Mutating a nanobody against a BrnT family toxin

The target is a bacterial BrnT family toxin, with the sequence: MNFEWNELKDQRNYKKHGIFFAEAATALFDPHAIQIPDHDSDSSEERFIALGYSIKSRLLIVVYTIRTYVGKEEVYRIISARKATKTEQKQYEK

The starting nanobody, numbered sequentially like the target, is: DVQLVESGGGLVQAGGSLGLSCAASGTIFSLNAMGWYRQAPGKQREMVATSFGSTATAYADSAKGRFTISRDNAKNTVYLQMNSLKPEDTAVYYCNYLDFNGDPRSEQYWGQGTQVTVSS

Predicted starting complex, target first:
Amino acid sequence: MNFEWNELKDQRNYKKHGIFFAEAATALFDPHAIQIPDHDSDSSEERFIALGYSIKSRLLIVVYTIRTYVGKEEVYRIISARKATKTEQKQYEK
Amino acid sequence: DVQLVESGGGLVQAGGSLGLSCAASGTIFSLNAMGWYRQAPGKQREMVATSFGSTATAYADSAKGRFTISRDNAKNTVYLQMNSLKPEDTAVYYCNYLDFNGDPRSEQYWGQGTQVTVSS
């Protein structure tokens, strides 16, 4: 599982939410991570939302896309990340 | 505590290559992420590449296709191979270490930095 992101978006996400994308990527390694519906997407590129625990033991919402480059495996592009709400935590604990 | 020692920085002409290394010592947890950030004068520190252990990596858009991160877990050492260097890659490069130690306030650890200067 390989990742990429825009470095300016990473800086903005940290300022806004206190989450670096390097940490956010680790939440996708959670074997119990779940996918949540993306109700707010206007993008022509399909977006995915994961709910999972990061390496820092924080439950995160991570928005990402999947890109495939010619002759390469899929790469996960991280778009945004934040801490899960209490309601989202209950979905994870189900 | 974790100590990080970077090496391999220096002066290189545009189009050239440079390899960085960072060795971690101290209390090392098996589950960790190690990587490289950089900071140019007047700019904020930004991620360049991160290794999440076995085969998982992350790259900033500016590094993709030119830089390769690798690690030697036996030595707790991470490497950054930088190819096709450009003057805009000129920065102080910092090693970063992040681990799970069971504490929600887990600290990131940073090296002292190594200067990379790319001349035209």

All structures and binding changes described here are computed predictions, not measurements.

The first variant makes the mutation Arg105Tyr in the nanobody's CDR3. The starting design has no reliably predicted placement on the toxin, so Arg105 has no known partners. The swap is computed to be neutral. The complex remains too uncertain to interpret, and the starting sequence stays as the working design.

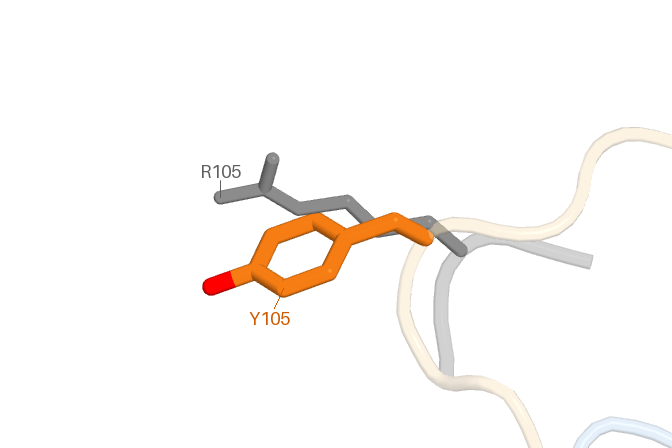
Arg105Tyr, with no target residue near enough to draw; close-ups show old side chains in gray, new ones in orange and target residues in blue. Only one of the repeated predictions is pictured each time, with dashes for its possible hydrogen bonds; a bond that most other predictions lack is treated as absent in the text.

Thr57Tyr puts an aromatic ring in CDR2, where the threonine likewise has no assignable contacts. This is computed to be unfavorable and is dropped. The nanobody still lacks a settled position, so contacts cannot explain the loss.

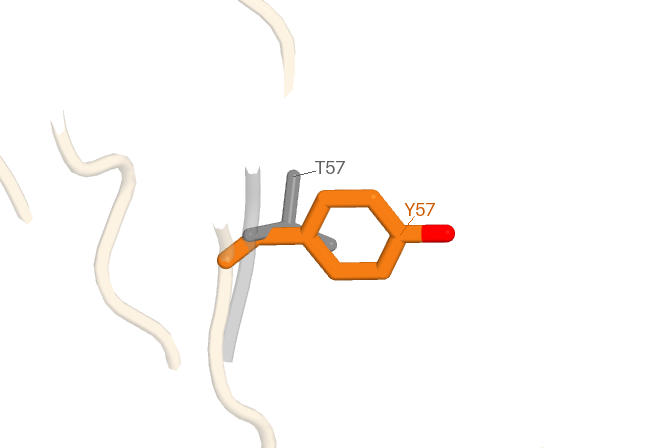
Thr57Tyr, with the old binder laid onto the new pose and no target residue close enough to show.

Ala56Ile/Leu98Tyr enlarges a side chain in CDR2 and another in CDR3, neither with established partners. The pair is computed to be unfavorable. No dependable complex emerges, the two effects cannot be separated, and neither mutation is kept.

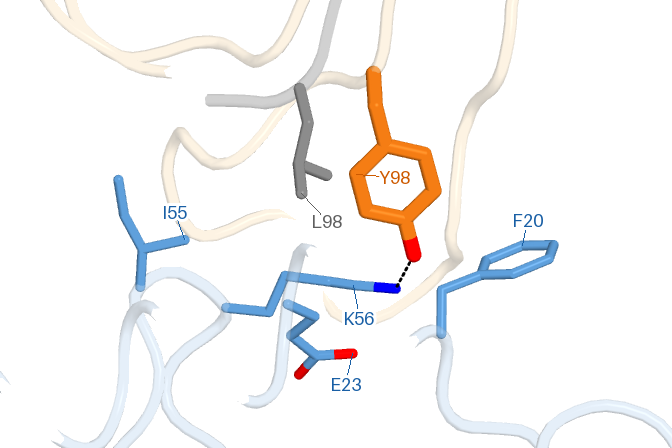
Leu98Tyr near the target's Phe20, Glu23, Ile55 and Lys56.

Phe52Ile trades a CDR2 ring, whose contacts are also undefined, for a smaller, branched hydrocarbon. The change is computed to be favorable, and this variant becomes the working design. The nanobody now has a credible position, with Ile52 resting against the target's Trp5 and Ala22. Isoleucine probably fits this nonpolar surface more easily than the wider ring does.

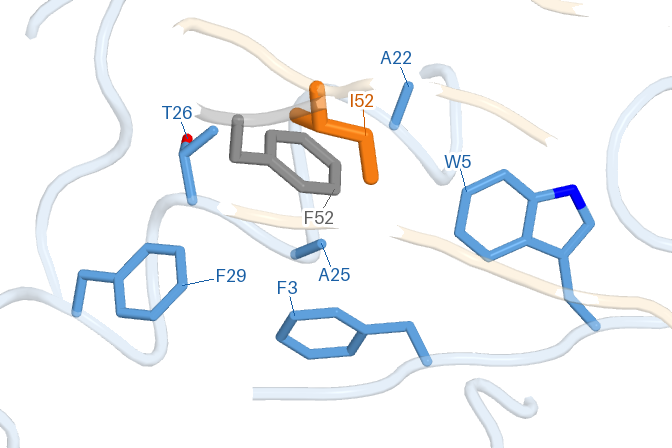
Phe52Ile among the target's Phe3, Trp5, Ala22, Ala25, Thr26 and Phe29.

Glu107Ile/Gln108Val makes two polar CDR3 residues hydrophobic. Glu107 has no consistent partner, while Gln108 lies against the target's Phe20. The variant is computed to be strongly unfavorable and is discarded. Its placement becomes uncertain. Valine may be too short to reach Phe20, or two beta-branched residues may distort the loop, but either mutation could be responsible.

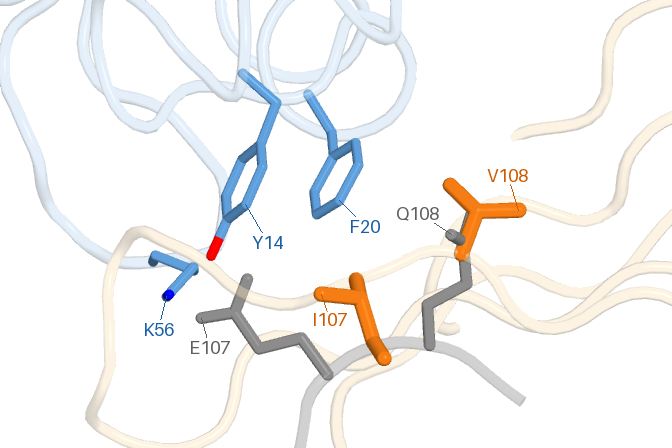
Glu107Ile/Gln108Val with the target's Tyr14, Phe20 and Lys56.

Ile52Arg introduces a long, charged side chain where isoleucine meets the target's Trp5 and Ala22. It is computed to be strongly unfavorable, so Ile52 stays. The prediction no longer settles on a binding mode. A likely reason is that arginine is too long for the site and must shed water from its charged tip with no acidic partner to compensate.

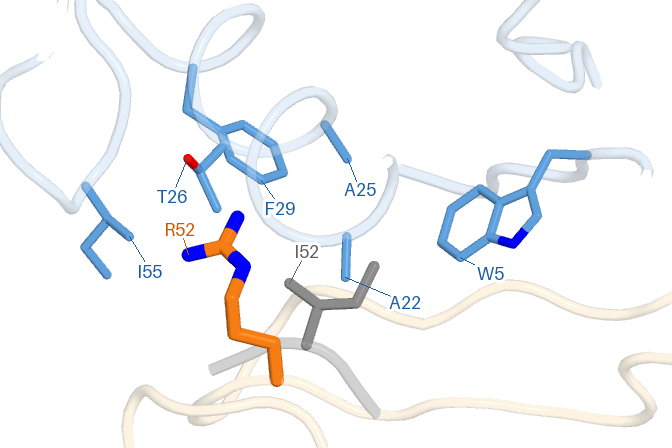
Ile52Arg laid onto the earlier design's pose, near the target's Trp5, Ala22, Ala25, Thr26, Phe29 and Ile55.

Phe100Glu replaces a CDR3 ring that contacts the target's Ala22, Glu23, Ile55 and Lys56. The substitution is computed to be unfavorable and is not kept. The resulting complex is too doubtful to yield contacts. Although glutamate could in principle pair with Lys56, it would also approach the like charge of Glu23, and it probably cannot replace the ring's broad packing surface.

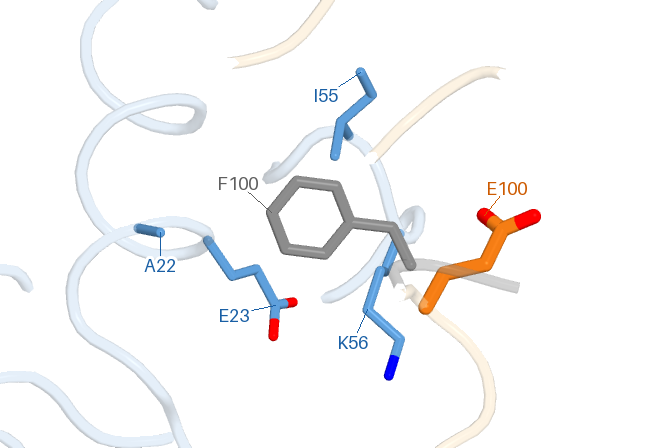
Phe100Glu laid onto the earlier design's pose, beside the target's Ala22, Glu23, Ile55 and Lys56.

In Ala58Trp, a CDR2 methyl group touching the target's Phe3 and Trp5 becomes a large indole. This is computed to be strongly unfavorable, and the alanine is retained. The nanobody loses its defined placement. Aromatic neighbors can suit tryptophan, but if a methyl group already reaches them, there is probably little room for more.

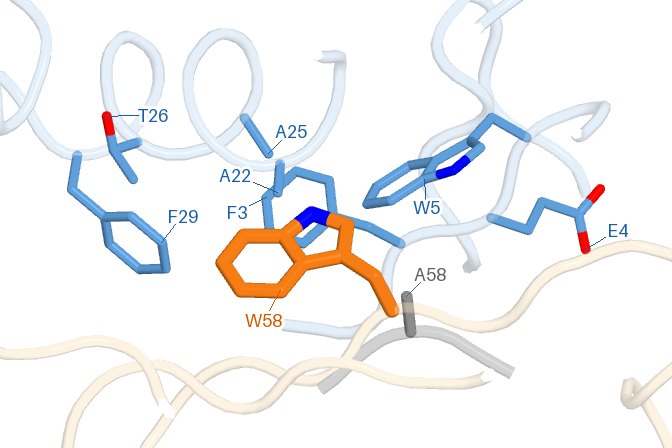
Ala58Trp with the target's Phe3, Glu4, Trp5, Ala22, Ala25, Thr26 and Phe29.

Leu31Arg/Gly102Pro changes a CDR1 leucine that leans on the target's Ile55 and a CDR3 glycine with no regular contact. Together they are computed to be strongly favorable, and both enter the working design. Arg31 keeps the packing on Ile55 and adds a hydrogen bond to its backbone, while Pro102 only grazes the target's Lys56. Elsewhere, the nanobody's Lys64 and Glu107 gain hydrogen bonds to the target's Tyr69 and Tyr14, respectively. Arginine plausibly offers both a nonpolar stem and a hydrogen-bonding tip, and proline may stiffen CDR3, but their shares of the gain are unknown.

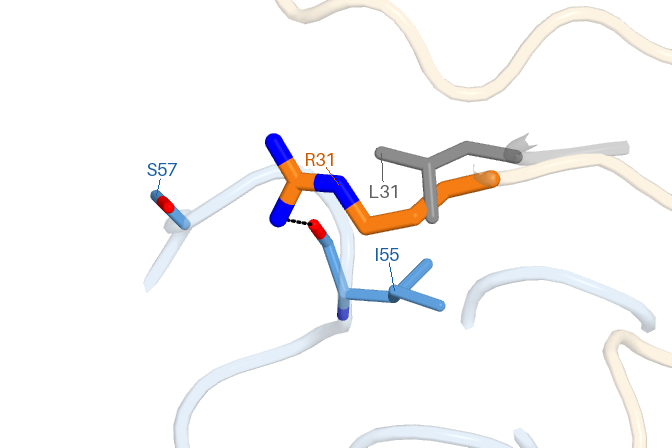
Leu31Arg beside the target's Ile55 and Ser57.

Pro102Thr alters the CDR3 residue that just brushes the target's Lys56. The mutation is computed to be unfavorable, and proline stays. Threonine makes similarly faint contact, and the nanobody's Ser106 gains a hydrogen bond to Lys56. However, its Glu107 loses both a salt bridge with Lys56 and the hydrogen bond to the target's Tyr14. This suggests that proline acts through the shape of the loop, positioning another residue to bind.

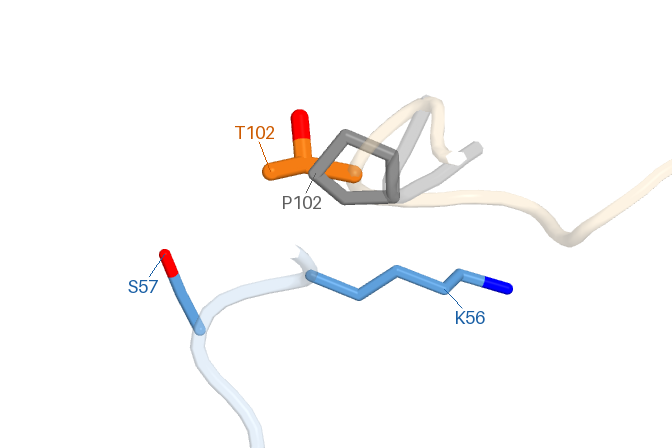
Pro102Thr near the target's Lys56 and Ser57.

Phe100Ile keeps a hydrophobic residue at the CDR3 position that meets the target's Ala22, Glu23, Ile55 and Lys56. It is computed to be strongly unfavorable and is set aside, with no trustworthy complex predicted. Since glutamate also does poorly here, the site seems to need the reach and flat face of the ring. Hydrophobicity alone does not appear to be enough.

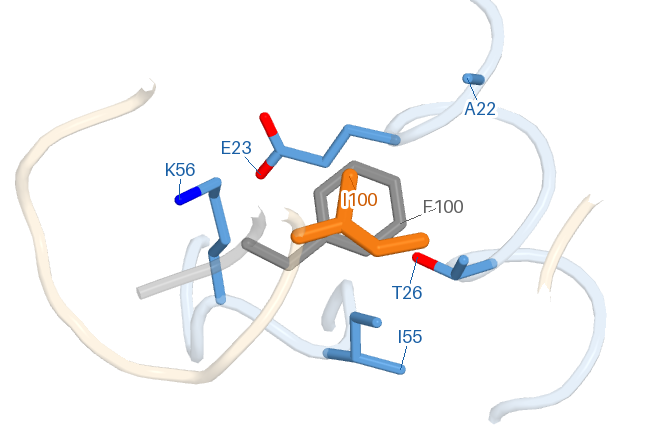
Phe100Ile with the target's Ala22, Glu23, Thr26, Ile55 and Lys56.

Thr57Ser removes one methyl group from CDR2. Thr57 hydrogen-bonds to the target's Asn2 and pairs backbone to backbone with its Phe3. The change is computed to be unfavorable, so threonine remains. Serine keeps both interactions, and new ones appear from the nanobody's Arg45, Glu46 and Asp61 to the target's Gln11, Glu7 and Arg77, respectively. The contacts therefore do not explain the loss. Threonine's preference for an extended strand may matter, which would also fit the earlier result with tyrosine, an unbranched residue at the beta carbon.

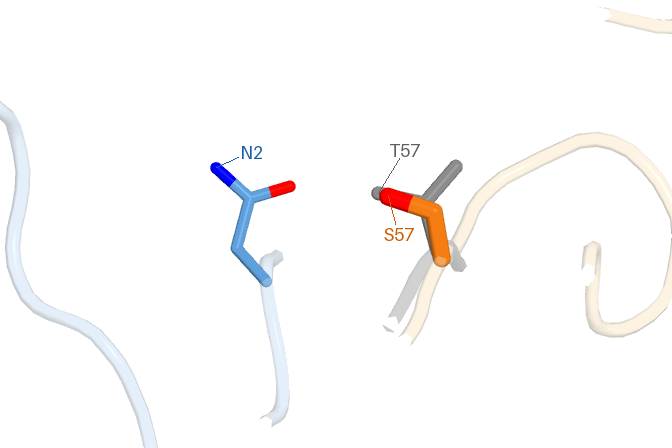
Thr57Ser next to the target's Asn2.

Ala56Gln/Leu98Asp makes two nonpolar positions polar. Ala56 in CDR2 touches the target's Phe3 and Phe29, and Leu98 in CDR3 lies on its Phe20. This variant is computed to be strongly unfavorable and is dropped. No clear binding mode survives. Polar groups are probably poor partners for these rings, though size may also count, given the earlier loss with Ala56Ile/Leu98Tyr. Neither variant separates the two positions.

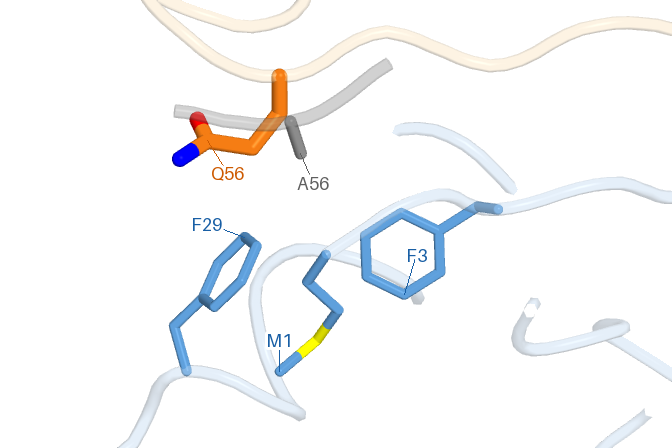
Ala56Gln near the target's Met1, Phe3 and Phe29.

Ala33Trp/Ile52Trp places tryptophans in CDR1 and CDR2. Ala33 makes only glancing contact with the target's Ala22, while Ile52 sits against both Ala22 and Trp5. The combination is computed to be strongly unfavorable, and neither mutation is carried forward. The nanobody's position again becomes unreliable. Two bulky rings directed at the same spot probably crowd it, although one alone might do so.

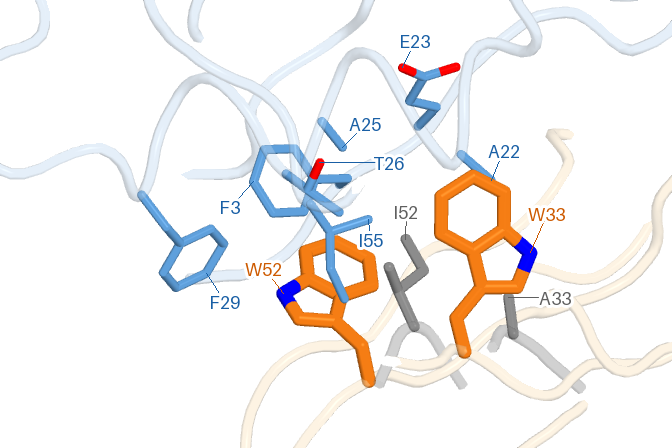
Ala33Trp/Ile52Trp with the target's Phe3, Ala22, Glu23, Ala25, Thr26, Phe29 and Ile55.

Gly53Leu adds a side chain at a CDR2 position that has no lasting contact with the target. It is computed to be strongly favorable and joins the working design. Leu53 nestles against the target's Thr26, Phe29 and Ile55, apparently covering a largely nonpolar patch that glycine leaves vacant. The interface also adjusts. The nanobody's Ala56 loses touch with Phe29, and its framework Tyr37 shifts its packing from the target's Glu7 to Gln11, hydrogen-bonding to Asp10 and Gln11. Added bulk seems to help here because there is space to fill.

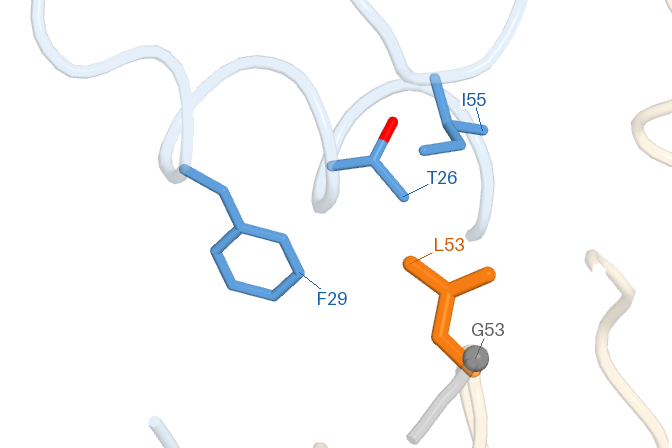
Gly53Leu with the target's Thr26, Phe29 and Ile55.

Ile52Phe/Thr57Lys changes two CDR2 residues, the isoleucine that contacts the target's Trp5 and Ala22 and the threonine whose backbone pairs with its Phe3. The pair is computed to be strongly unfavorable, leaving the working design as it is. Lys57 preserves the backbone pairing, and Phe52 spreads across the target's Phe3, Trp5, Ala25 and Thr26, but no longer meets Ala22. The nanobody's Tyr37 loses its interactions with Asp10 and Gln11. The ring may nudge the nanobody out of place, consistent with the earlier gain from Phe52Ile, but the lysine could also contribute.

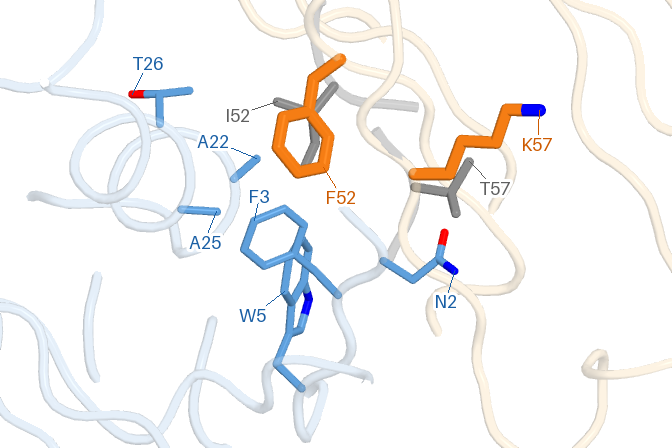
Ile52Phe/Thr57Lys among the target's Asn2, Phe3, Trp5, Ala22, Ala25 and Thr26.

The best design overall carries Leu31Arg/Phe52Ile/Gly53Leu/Gly102Pro. It has a confidently predicted interface and is computed to be much more favorable than the start.

Its sequence is: DVQLVESGGGLVQAGGSLGLSCAASGTIFSRNAMGWYRQAPGKQREMVATSILSTATAYADSAKGRFTISRDNAKNTVYLQMNSLKPEDTAVYYCNYLDFNPDPRSEQYWGQGTQVTVSS

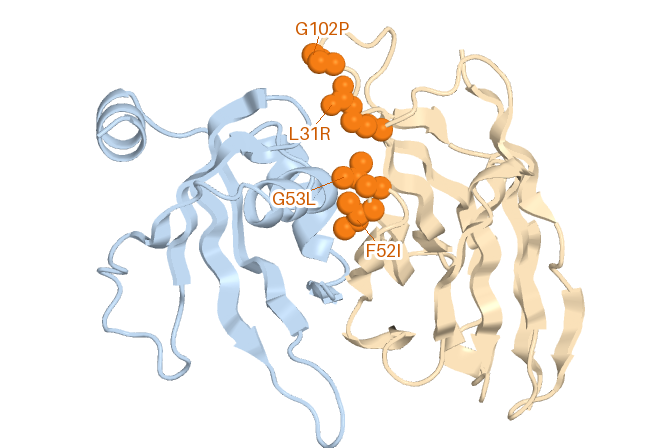
The final complex, with the target in pale blue, the nanobody in pale orange and the side chains that differ from the start as orange spheres.

Against this toxin, the predictions favor a CDR2 that pairs with the target's N-terminal strand and fits closely over the neighboring nonpolar surface. The backbone of the nanobody's Thr57 and Tyr59 hydrogen-bonds along the target's Phe3 and Trp5, and threonine is the preferred residue tried at 57. Position 58 appears to need a small side chain, and alanine also serves at 56. Medium-sized aliphatic residues suit the adjoining patch, with Ile52 on the target's Trp5 and Ala22 and Leu53 on its Thr26, Phe29 and Ile55.

In CDR3, the predictions favor an aromatic ring at 100, facing the target's Ala22, Glu23, Ile55 and Lys56, and retention of Leu98 and Gln108 against its Phe20. Proline at 102 probably helps present Glu107 to the target's Tyr14 and Lys56. In CDR1, Arg31 packs on the target's Ile55, though its benefit is seen only together with Pro102. The framework adds polar contacts, from Tyr37 to the target's Asp10 and Gln11, from Asp61 to Arg77, and from Lys64 to Glu4 and Tyr69.

The predictions argue against charge at nanobody positions 52 and 100, large rings at 52 and 58, and changes that disturb the contacts of Tyr37 or Glu107. They favor extra bulk where it fills an empty nonpolar space, as it appears to at position 53.